Designing an antibody against high mobility group protein dsp1

A lone tyrosine stands among the glutamates, glutamines and isoleucines of a helical site on high mobility group protein dsp1 from Anaeramoeba ignava. This site is our target, and the binder is an antibody Fv. All structures here are computed models, so read every effect on binding as a prediction rather than a measurement.

Target sequence, possibly one domain of the protein: MSSSSNQKNLQKPKRPLSAFLIFCRENRETIKQQNPNMKMSELTKQLAEIWKSLTDEEKQIYQDQAQQLKNEYEIALRDYENQNN

Starting design: VH: DVQLQESGPSLVKPSQTLSLTCSVTGDSSDSDRWSWIRKFPGNRLEYMGYVILEDMTIYNPSLKSRISITRDTSKNQYYLDLNSVTTEDTATYYCANDADQYWGQGTLVTVSA VL: DIVLTQSPATLSVTPGNSVSLSCRASQSVSKFLHWYQQKSHESPRLLIKYANRLASGIPSRFRGRGRGTRFRLSINSVETEDFGMYFCQQDHNLLFTFGGGTKLEIK

A model of the two together, with the target as the first chain:
């Protein structure tokens, strides 16, 4: 974003997803399809256990995506905060 | 330093259950994902499913009603059971810890009357 | 399911020439796309992991590129040992799938 904006209607950006939450977003439906009657709390626990079992290489792709979202958030947050100056 | 070997029958009759064993030897791997993959006569590969952690399974939906993958950690073995086989299940079956690239040699299973 | 479509189905090449194989995913797999080689009577062999990372022990004439839904495997100066089947495989989600394969054969 090369230009600043002084419009007061900018919304505060939402915090970016973590690497783990990106992993959950991508895999929640697969786990649910494997076990349709599983409660949401059990589903979340299984996703957390699978995440812990991933190798560093497997996690890195999600960590790269999380970093990209964080960079975008930081730009959006700066623009939001600057609208009041 | 991890070695995998498939064992089981080479010939199975239609409607029976195909049962294979993967025996794991050597040093432990970094990955806890233990997979079954098969190659059909036309050279098409199919990821059948895997067991991860102690007992969590992910199966190919096309096989979900017929497939079971289990493990016995005390024997360092894991197993494939495929129920109600047909001639279309004729393939070379591989066991693998494919996250760390350990593969068995493969075993040809023919389904024939 | 994430469907991987490989093209061409068969690719004929004279040794010494370069080739490029295509893999298209039905939805984005980010960089979670891997390339395997399988020769007759052998287990699959990983060539490229995560779209563009050369696997251990693989010659530098193999190169992967792409992200999202479109991926390519390039082989510069094909050698006689390179003939065989090539598969893309995705693990973007926990339901892993293979492409249909490309057969690389001598022209």
């Amino acid at each position: 974003m090369s230009s600043s904006s002084n419009q007061k209607n900018l919304q505060k950006p939402k915090r970016p997803l973590s690497a783990f939450l990106i992993f959950c977003r991508e895999n929640r439906e697969t786990i649910k399809q494997q076990n349709p009657n599983m409660k949401m709390s059990e589903l979340t626990k299984q996703l957390a256990e699978i995440w812990k079992s991933l190798t560093d290489e497997e996690k890195q792709i999600y960590q790269d995506q999380a970093q990209q979202l964080k960079n975008e958030y930081e730009i959006a947050l700066r623009d939001y905060e600057n609208q009041n100056n | 330093d991890v070695q995998l070997q498939e064992s089981g029958p080479s010939l199975v009759k239609p409607s029976q259950t195909l049962s294979l064993t993967c025996s794991v030897t050597g040093d432990s791997s970094d990955s806890d994902r233990w997979s079954w993959i098969r190659k059909f006569p036309g050279n098409r590969l199919e990821y059948m499913g895997y067991v991860i952690l102690e007992d969590m399974t992910i199966y190919n939906p096309s096989l979900k009603s017929r497939i079971s993958i289990t493990r016995d950690t005390s024997k360092n073995q894991y197993y494939l059971d495929l129920n109600s086989v047909t001639t279309e299940d004729t393939a070379t079956y591989y066991c693998a810890n494919d996250a760390d690239q350990y593969w068995g040699q493969g075993t040809l299973v023919t389904v024939s009357a | 399911d994430i469907v991987l479509t490989q093209s061409p189905a068969t690719l004929s090449v004279t040794p010494g020439n370069s080739v490029s194989l295509s893999c298209r995913a039905s939805q984005s797999v980010s960089k979670f796309l891997h390339w395997y080689q399988q020769k007759s009577h052998e287990s699959p062999r990983l060539l490229i992991k995560y779209a563009n990372r050369l696997a251990s022990g693989i010659p530098s004439r193999f190169r992967g590129r792409g992200r999202g839904t479109r991926f390519r495997l390039s082989i510069n100066s094909v050698e006689t040992e390179d003939f065989g089947m090539y598969f893309c495989q995705q693990d973007h989600n926990l339901l892993f799938t293979f492409g249909g394969g490309t057969k690389l054969e001598i022209k």

H: marks the binder's heavy chain and L: its light chain, each numbered sequentially. Residues without a prefix belong to the target. At the start, CDR-H2 lies against I31, Q34, Q46, E49 and I50, while the light chain reaches E26, N27 and the stretch from E57 to Q65. Each round edits the best design so far and is compared with it.

Round 1. Is H:M56Q + H:T57D + L:L95P bad news for binding?

Prediction: Yes, binding suffers badly, and the starting design stays. H:M56 in CDR-H2 rests against I31, Q46 and I50, whereas H:T57 and L:L95 only graze Q34 and T30. The variant cannot be placed reliably on the target. Polar glutamine may suit the isoleucines poorly, but the added charge or the rigid proline could also be responsible.

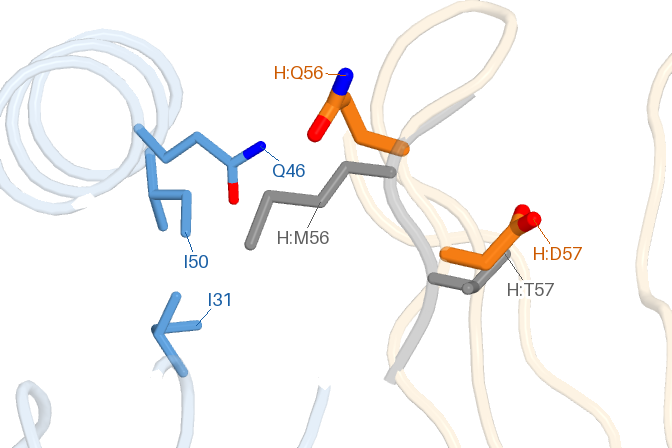
H:M56Q + H:T57D are overlaid on the earlier pose near I31, Q46 and I50, with old side chains gray, new ones orange and target residues blue. Throughout, dashed lines are the polar contacts of just the one model drawn; the description keeps to bonds found in a majority of the models.

Round 2. Does H:A99H + L:Y50K + L:N93H disrupt association with the target?

Prediction: Yes, association is severely disrupted, and the edits are dropped. L:Y50 in CDR-L2 lies across E57, E58 and I61. H:A99 has no lasting contact, and L:N93 brushes E26, N27 and T30. No dependable pose emerges. Lysine complements glutamate in charge but lacks the ring's broad surface, one possible cost among these edits.

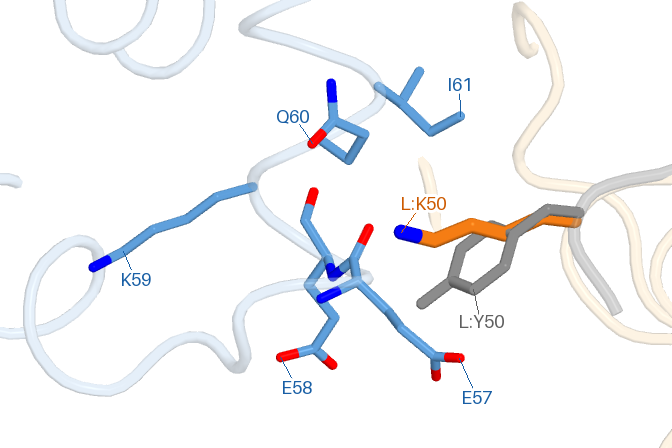
L:Y50K is overlaid on the earlier pose beside E57, E58 and I61.

Round 3. Does H:A99N + L:H92F + L:N93R undermine what the starting design does well?

Prediction: No, it builds on it with a clear gain, and all three edits carry forward. In CDR-L3, L:R93 forms a salt bridge with E26 and a hydrogen bond to its backbone. L:F92 gives up the histidine's hydrogen bonds to E26 and Y62 but leans against both residues. H:N99 in CDR-H3 just reaches T55 and E58. Elsewhere, L:Y50 gains a hydrogen bond to E58, and L:K49 loses its salt bridge with E57. The new charge pair is a plausible contributor, though this round cannot separate the edits.

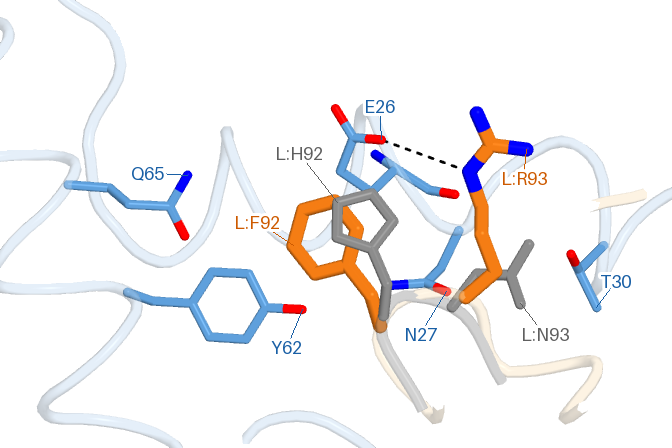
L:H92F + L:N93R are shown with E26, N27, T30 and Y62.

Round 4. What is your verdict on H:I52F: a help, a hindrance, or neither?

Prediction: A major hindrance, so H:I52 stays. This CDR-H2 isoleucine only skims S53, yet with phenylalanine the complex has no trustworthy arrangement. So light a contact does not explain the loss. Perhaps the ring crowds the interface or distorts the loop.

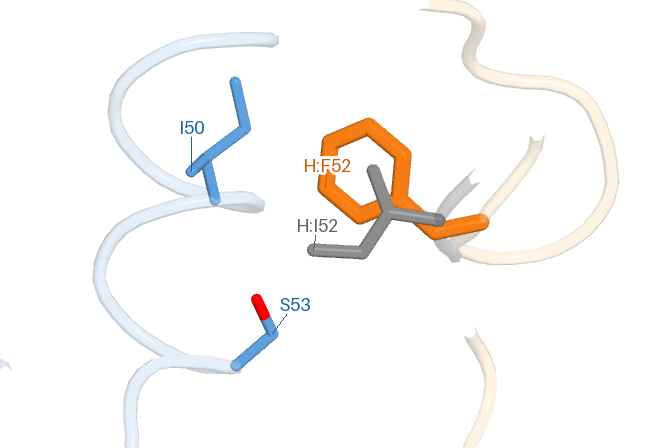
H:I52F is shown near I50 and S53.

Round 5. Does H:L53M + L:K31Q + L:R53S improve affinity?

Prediction: No, affinity drops steeply, and the set is discarded. H:L53 nestles against E49, I50 and S53, L:K31 touches I61, and L:R53 forms a salt bridge with E57. The variant finds no convincing pose. Removing two positive charges facing an acidic surface may hurt, as may exchanging leucine for the more flexible methionine.

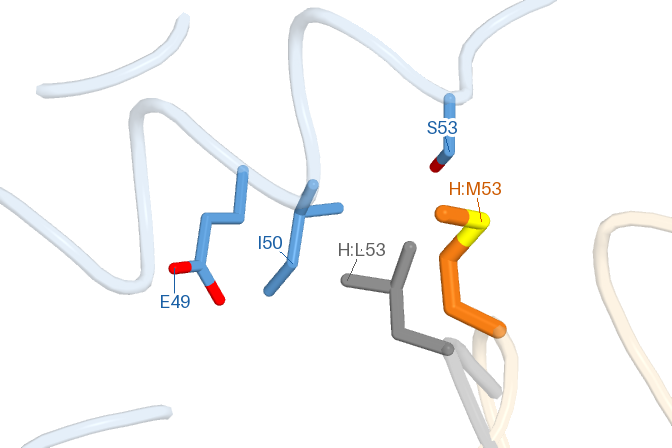
H:L53M is overlaid on the earlier pose by E49, I50 and S53.

Round 6. Is H:L53F + H:N99D + L:L94F bad news for binding?

Prediction: Yes, binding suffers heavily, and nothing is kept. L:L94 in CDR-L3 fits against N27, I31 and I50, with its backbone hydrogen-bonded to N27. It and H:L53 both become bulkier, while H:N99D puts negative charge near E58. Crowding and repulsion are both plausible, but there is no reliable pose in which to check.

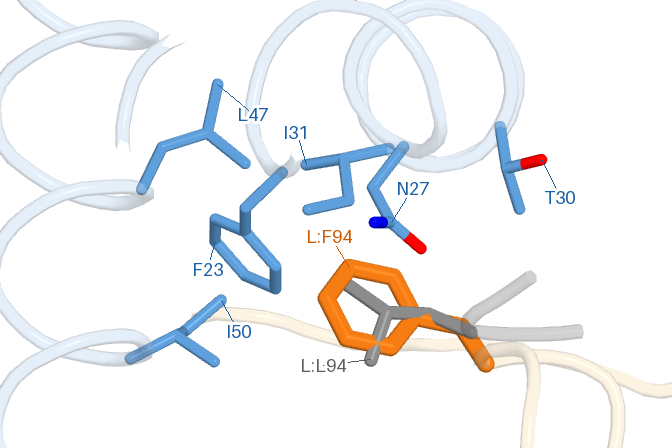
L:L94F is shown among F23, N27, I31, L47 and I50.

Round 7. Does L:R93N disrupt association with the target?

Prediction: Yes, drastically, so L:R93 stays. This reversal leaves the other round 3 edits in place, and the model can no longer settle on a pose. Asparagine is shorter and neutral, and cannot form the salt bridge with E26. The arginine therefore matters in this design, probably through its charge and reach.

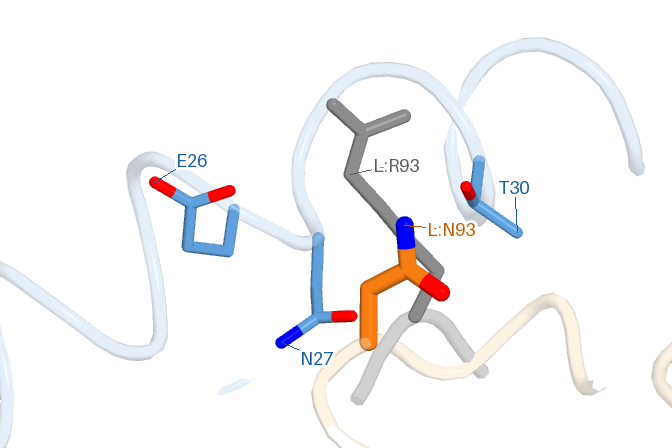
L:R93N is shown beside E26, N27 and T30.

Round 8. Does L:K31A + L:R93S + L:L95I undermine the best design so far?

Prediction: Yes, it undermines it severely and is set aside. Alanine shortens the side chain touching I61, serine removes the charge paired with E26, and isoleucine reshapes a residue that grazes T30. No credible complex results. Given round 7, losing the arginine could be enough.

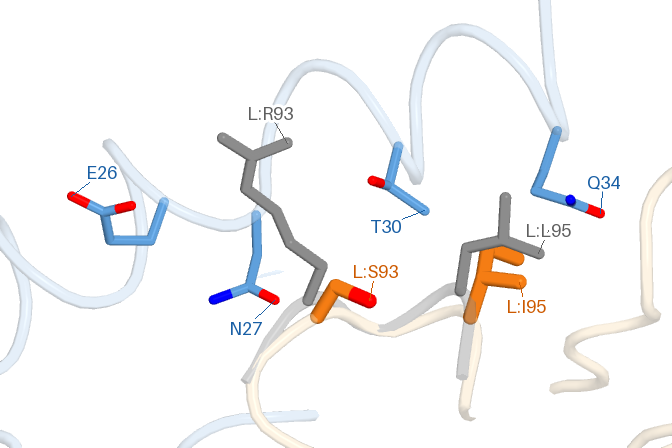
L:R93S + L:L95I are shown with E26, N27, T30 and Q34.

Round 9. Is H:I52N + L:R53N + L:L94Y a help, a hindrance, or neither?

Prediction: A serious hindrance, and none of it is retained. H:52 turns polar near S53, L:53 loses the charge that pairs with E57, and a large ring replaces the leucine against I31 and I50. The placement becomes too uncertain to read new contacts, so each edit remains a suspect.

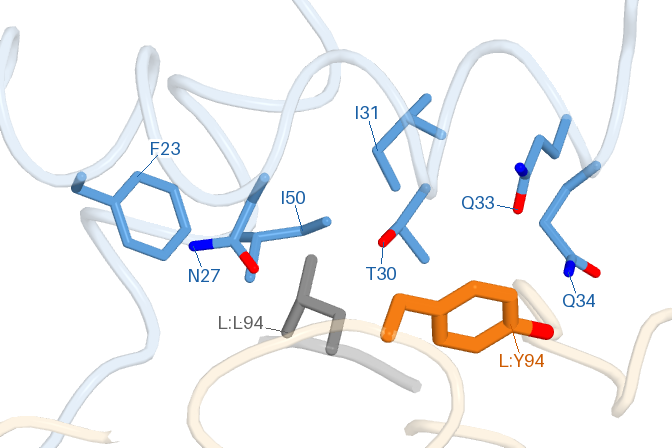
L:L94Y is overlaid on the earlier pose near F23, N27, T30, I31 and I50.

Round 10. Does L:Y50D + L:F92R + L:R93Y improve affinity?

Prediction: No, affinity falls sharply, and the round 3 design stands. Aspartate replaces the ring against E57, E58 and I61, inviting repulsion. The aromatic contact with Y62 also goes, along with the arginine that bridges to E26. With no dependable pose, nothing suggests that an arginine one position earlier can compensate.

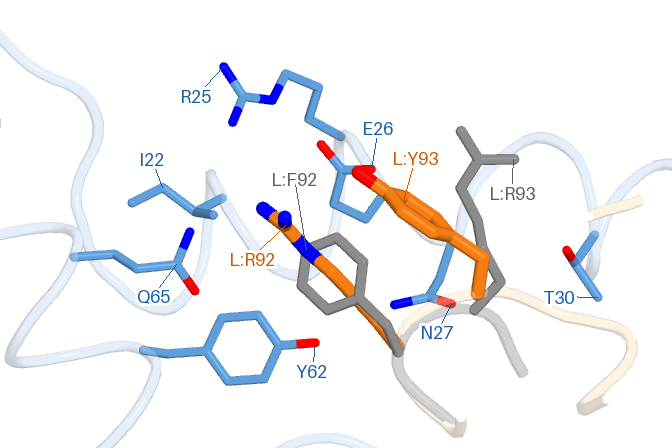
L:F92R + L:R93Y are overlaid on the earlier pose by I22, E26, Y62 and Q65.

Round 11. Is H:M56I + L:K31R + L:D91S bad news for binding?

Prediction: No, good news: binding rises greatly, and this becomes the best design so far. H:I56 keeps methionine's contacts with Q46 and I50, and L:R31 touches I61 as lysine did. L:D91 in CDR-L3 holds a negative charge close to E58, whereas L:S91 is neutral and makes no persistent contact. Relief of repulsion is the likeliest explanation, although the edit is not tested alone.

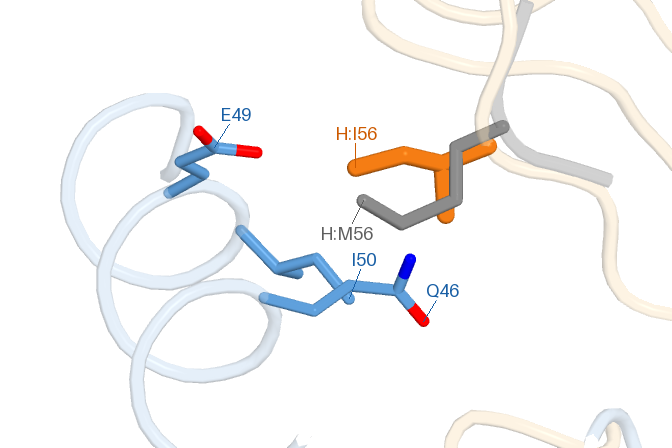
H:M56I is shown against Q46, E49 and I50.

Round 12. Does L:F32G disrupt association with the target?

Prediction: No, association is clearly promoted, and the glycine is kept. The CDR-L1 phenylalanine presses against E58, I61 and Y62, while glycine scarcely reaches I61. Elsewhere, hydrogen bonds appear from H:N99 to E58 and from L:Q27 to E26, and H:I58 shifts from Q34 to T30. L:S30 loses its hydrogen bond to Q65, and L:R31 loosens from I61. Removing the ring seems to let the binder settle differently, so even a well-connected side chain can be worth removing.

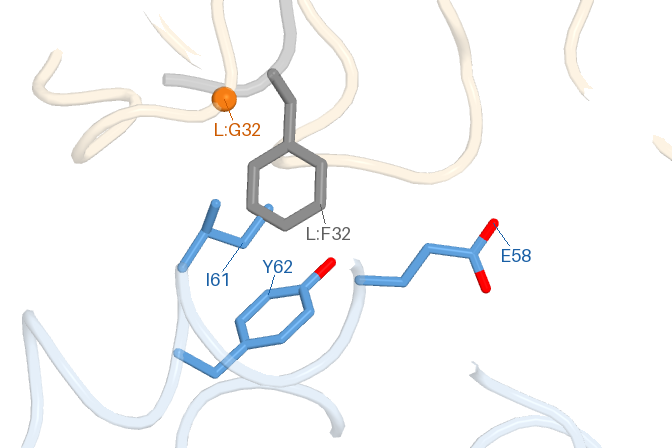
L:F32G is shown beside E58, I61 and Y62.

Round 13. Does H:N99I + L:R31K + L:G32F undermine the best design so far?

Prediction: Yes, by a wide margin, and it is rejected. H:I99 cannot hydrogen-bond to E58 and only brushes T55. The restored ring meets I61 and Y62, while L:K31 has no regular contact. H:R33 gains a salt bridge with E58 and L:L94 reaches I31, but the links from L:Q27 to E26, L:S30 to the I61 backbone and H:I58 to T30 vanish. The ring's return and the lost asparagine may both contribute.

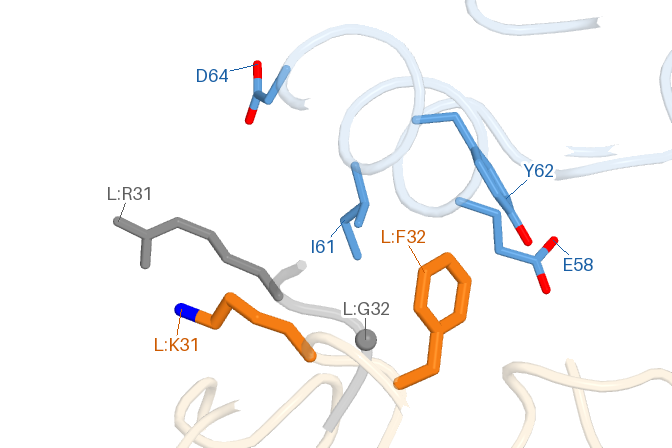
L:G32F + L:R31K are shown with E58, I61, Y62 and D64.

Round 14. What is your verdict on H:I56W: a help, a hindrance, or neither?

Prediction: Neither, really, so H:I56 stays. Tryptophan keeps the contacts with Q46 and I50 and extends to I31 and M38, while H:I58 loses touch with T30. There appears to be room for a large nonpolar side chain here, but the extra surface brings no net gain.

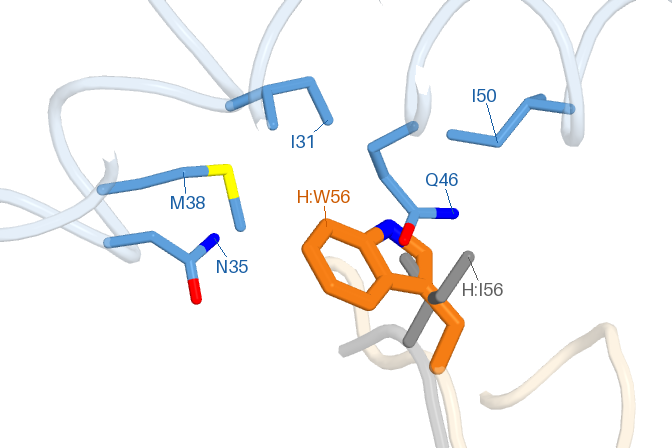
H:I56W is shown among I31, M38, Q46 and I50.

Round 15. Does L:R31K improve affinity?

Prediction: No, affinity is about steady, and L:R31 remains. Both positive side chains merely graze I61 and D64 from CDR-L1. This suggests that the edits at this position explain little of rounds 11 and 13.

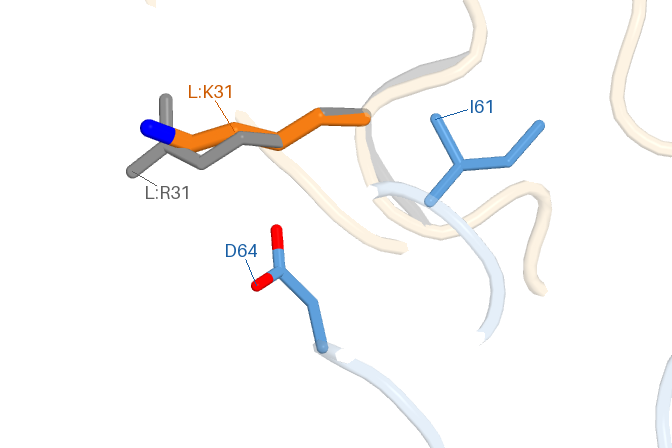
L:R31K is shown near I61 and D64.

Round 16. Is L:S30L + L:Y50H + L:L94Y bad news for binding?

Prediction: Yes, binding suffers greatly, and the edits are dropped. L:L30 touches I61 and Q65 but loses serine's hydrogen bond to the I61 backbone. L:H50 covers E57 and I61 but misses E58. L:Y94 keeps the backbone bond to N27 and adds one to T30, yet leaves F23 and I50 for T30. H:R33 pairs with E58, while the hydrogen bonds from H:N99 and L:Q27 disappear. Lost nonpolar contact at L:94 may be part of the cost.

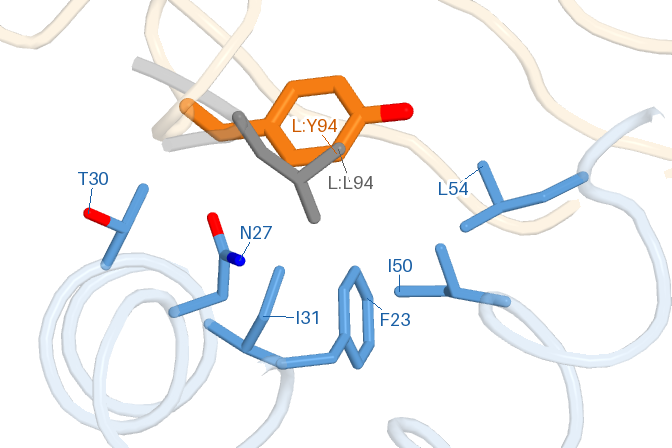
L:L94Y is shown with F23, N27, T30 and I50.

Round 17. Does H:I56T + L:Q27E + L:G32P disrupt association with the target?

Prediction: Yes, association is clearly weakened, and the variant is not kept. The smaller H:T56 retains I50 but loses Q46. L:E27 drops the hydrogen bond to E26, plausibly through repulsion. L:P32 rests on I61, and H:R33 again pairs with E58, but the hydrogen bonds from H:N99 to E58 and L:S30 to I61 are lost. No single edit can be blamed.

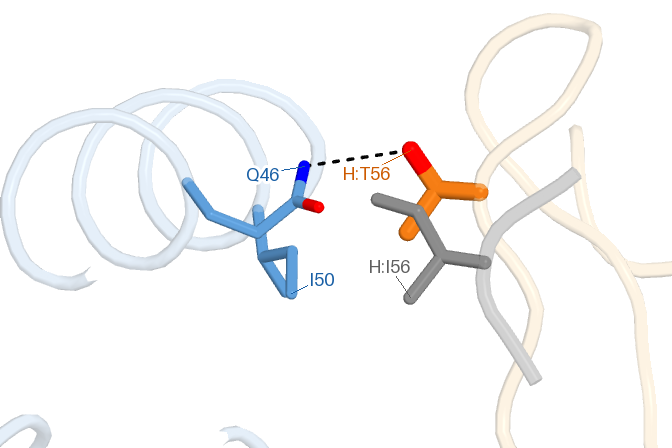
H:I56T is shown beside Q46 and I50.

The best design overall comes from round 12. It carries H:M56I + H:A99N + L:K31R + L:F32G + L:D91S + L:H92F + L:N93R and is predicted to bind far better than the start, with a confidently modeled interface.

Final design: VH: DVQLQESGPSLVKPSQTLSLTCSVTGDSSDSDRWSWIRKFPGNRLEYMGYVILEDITIYNPSLKSRISITRDTSKNQYYLDLNSVTTEDTATYYCANDNDQYWGQGTLVTVSA VL: DIVLTQSPATLSVTPGNSVSLSCRASQSVSRGLHWYQQKSHESPRLLIKYANRLASGIPSRFRGRGRGTRFRLSINSVETEDFGMYFCQQSFRLLFTFGGGTKLEIK

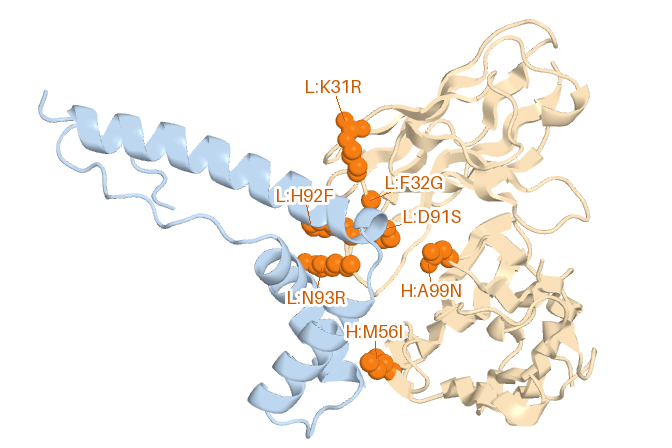
The whole final complex shows the target in pale blue, the binder in pale orange and side chains that differ from the start as orange spheres.

What does this target want from a binder? The predictions favor positive or neutral polar partners for its glutamates: L:R93 and L:Q27 at E26, L:R53 at E57, and H:N99 at E58. Around I50 they favor aliphatic side chains at H:52, H:53, H:56 and L:94, with leucine at L:94 also reaching F23. Near I61 and Y62, the favored arrangement has rings at L:50 and L:92, serine at L:30 bonding to the backbone, and glycine at L:32. Single edits support L:R93, L:G32 and H:I52 most directly, while the other preferences rest on contacts and combined edits.

The predictions argue against acidic side chains near E26 or E58, against phenylalanine at H:52 or L:32 and, less certainly, against rings at L:94. They tolerate tryptophan at H:56 and either lysine or arginine at L:31, with no expected gain from those swaps.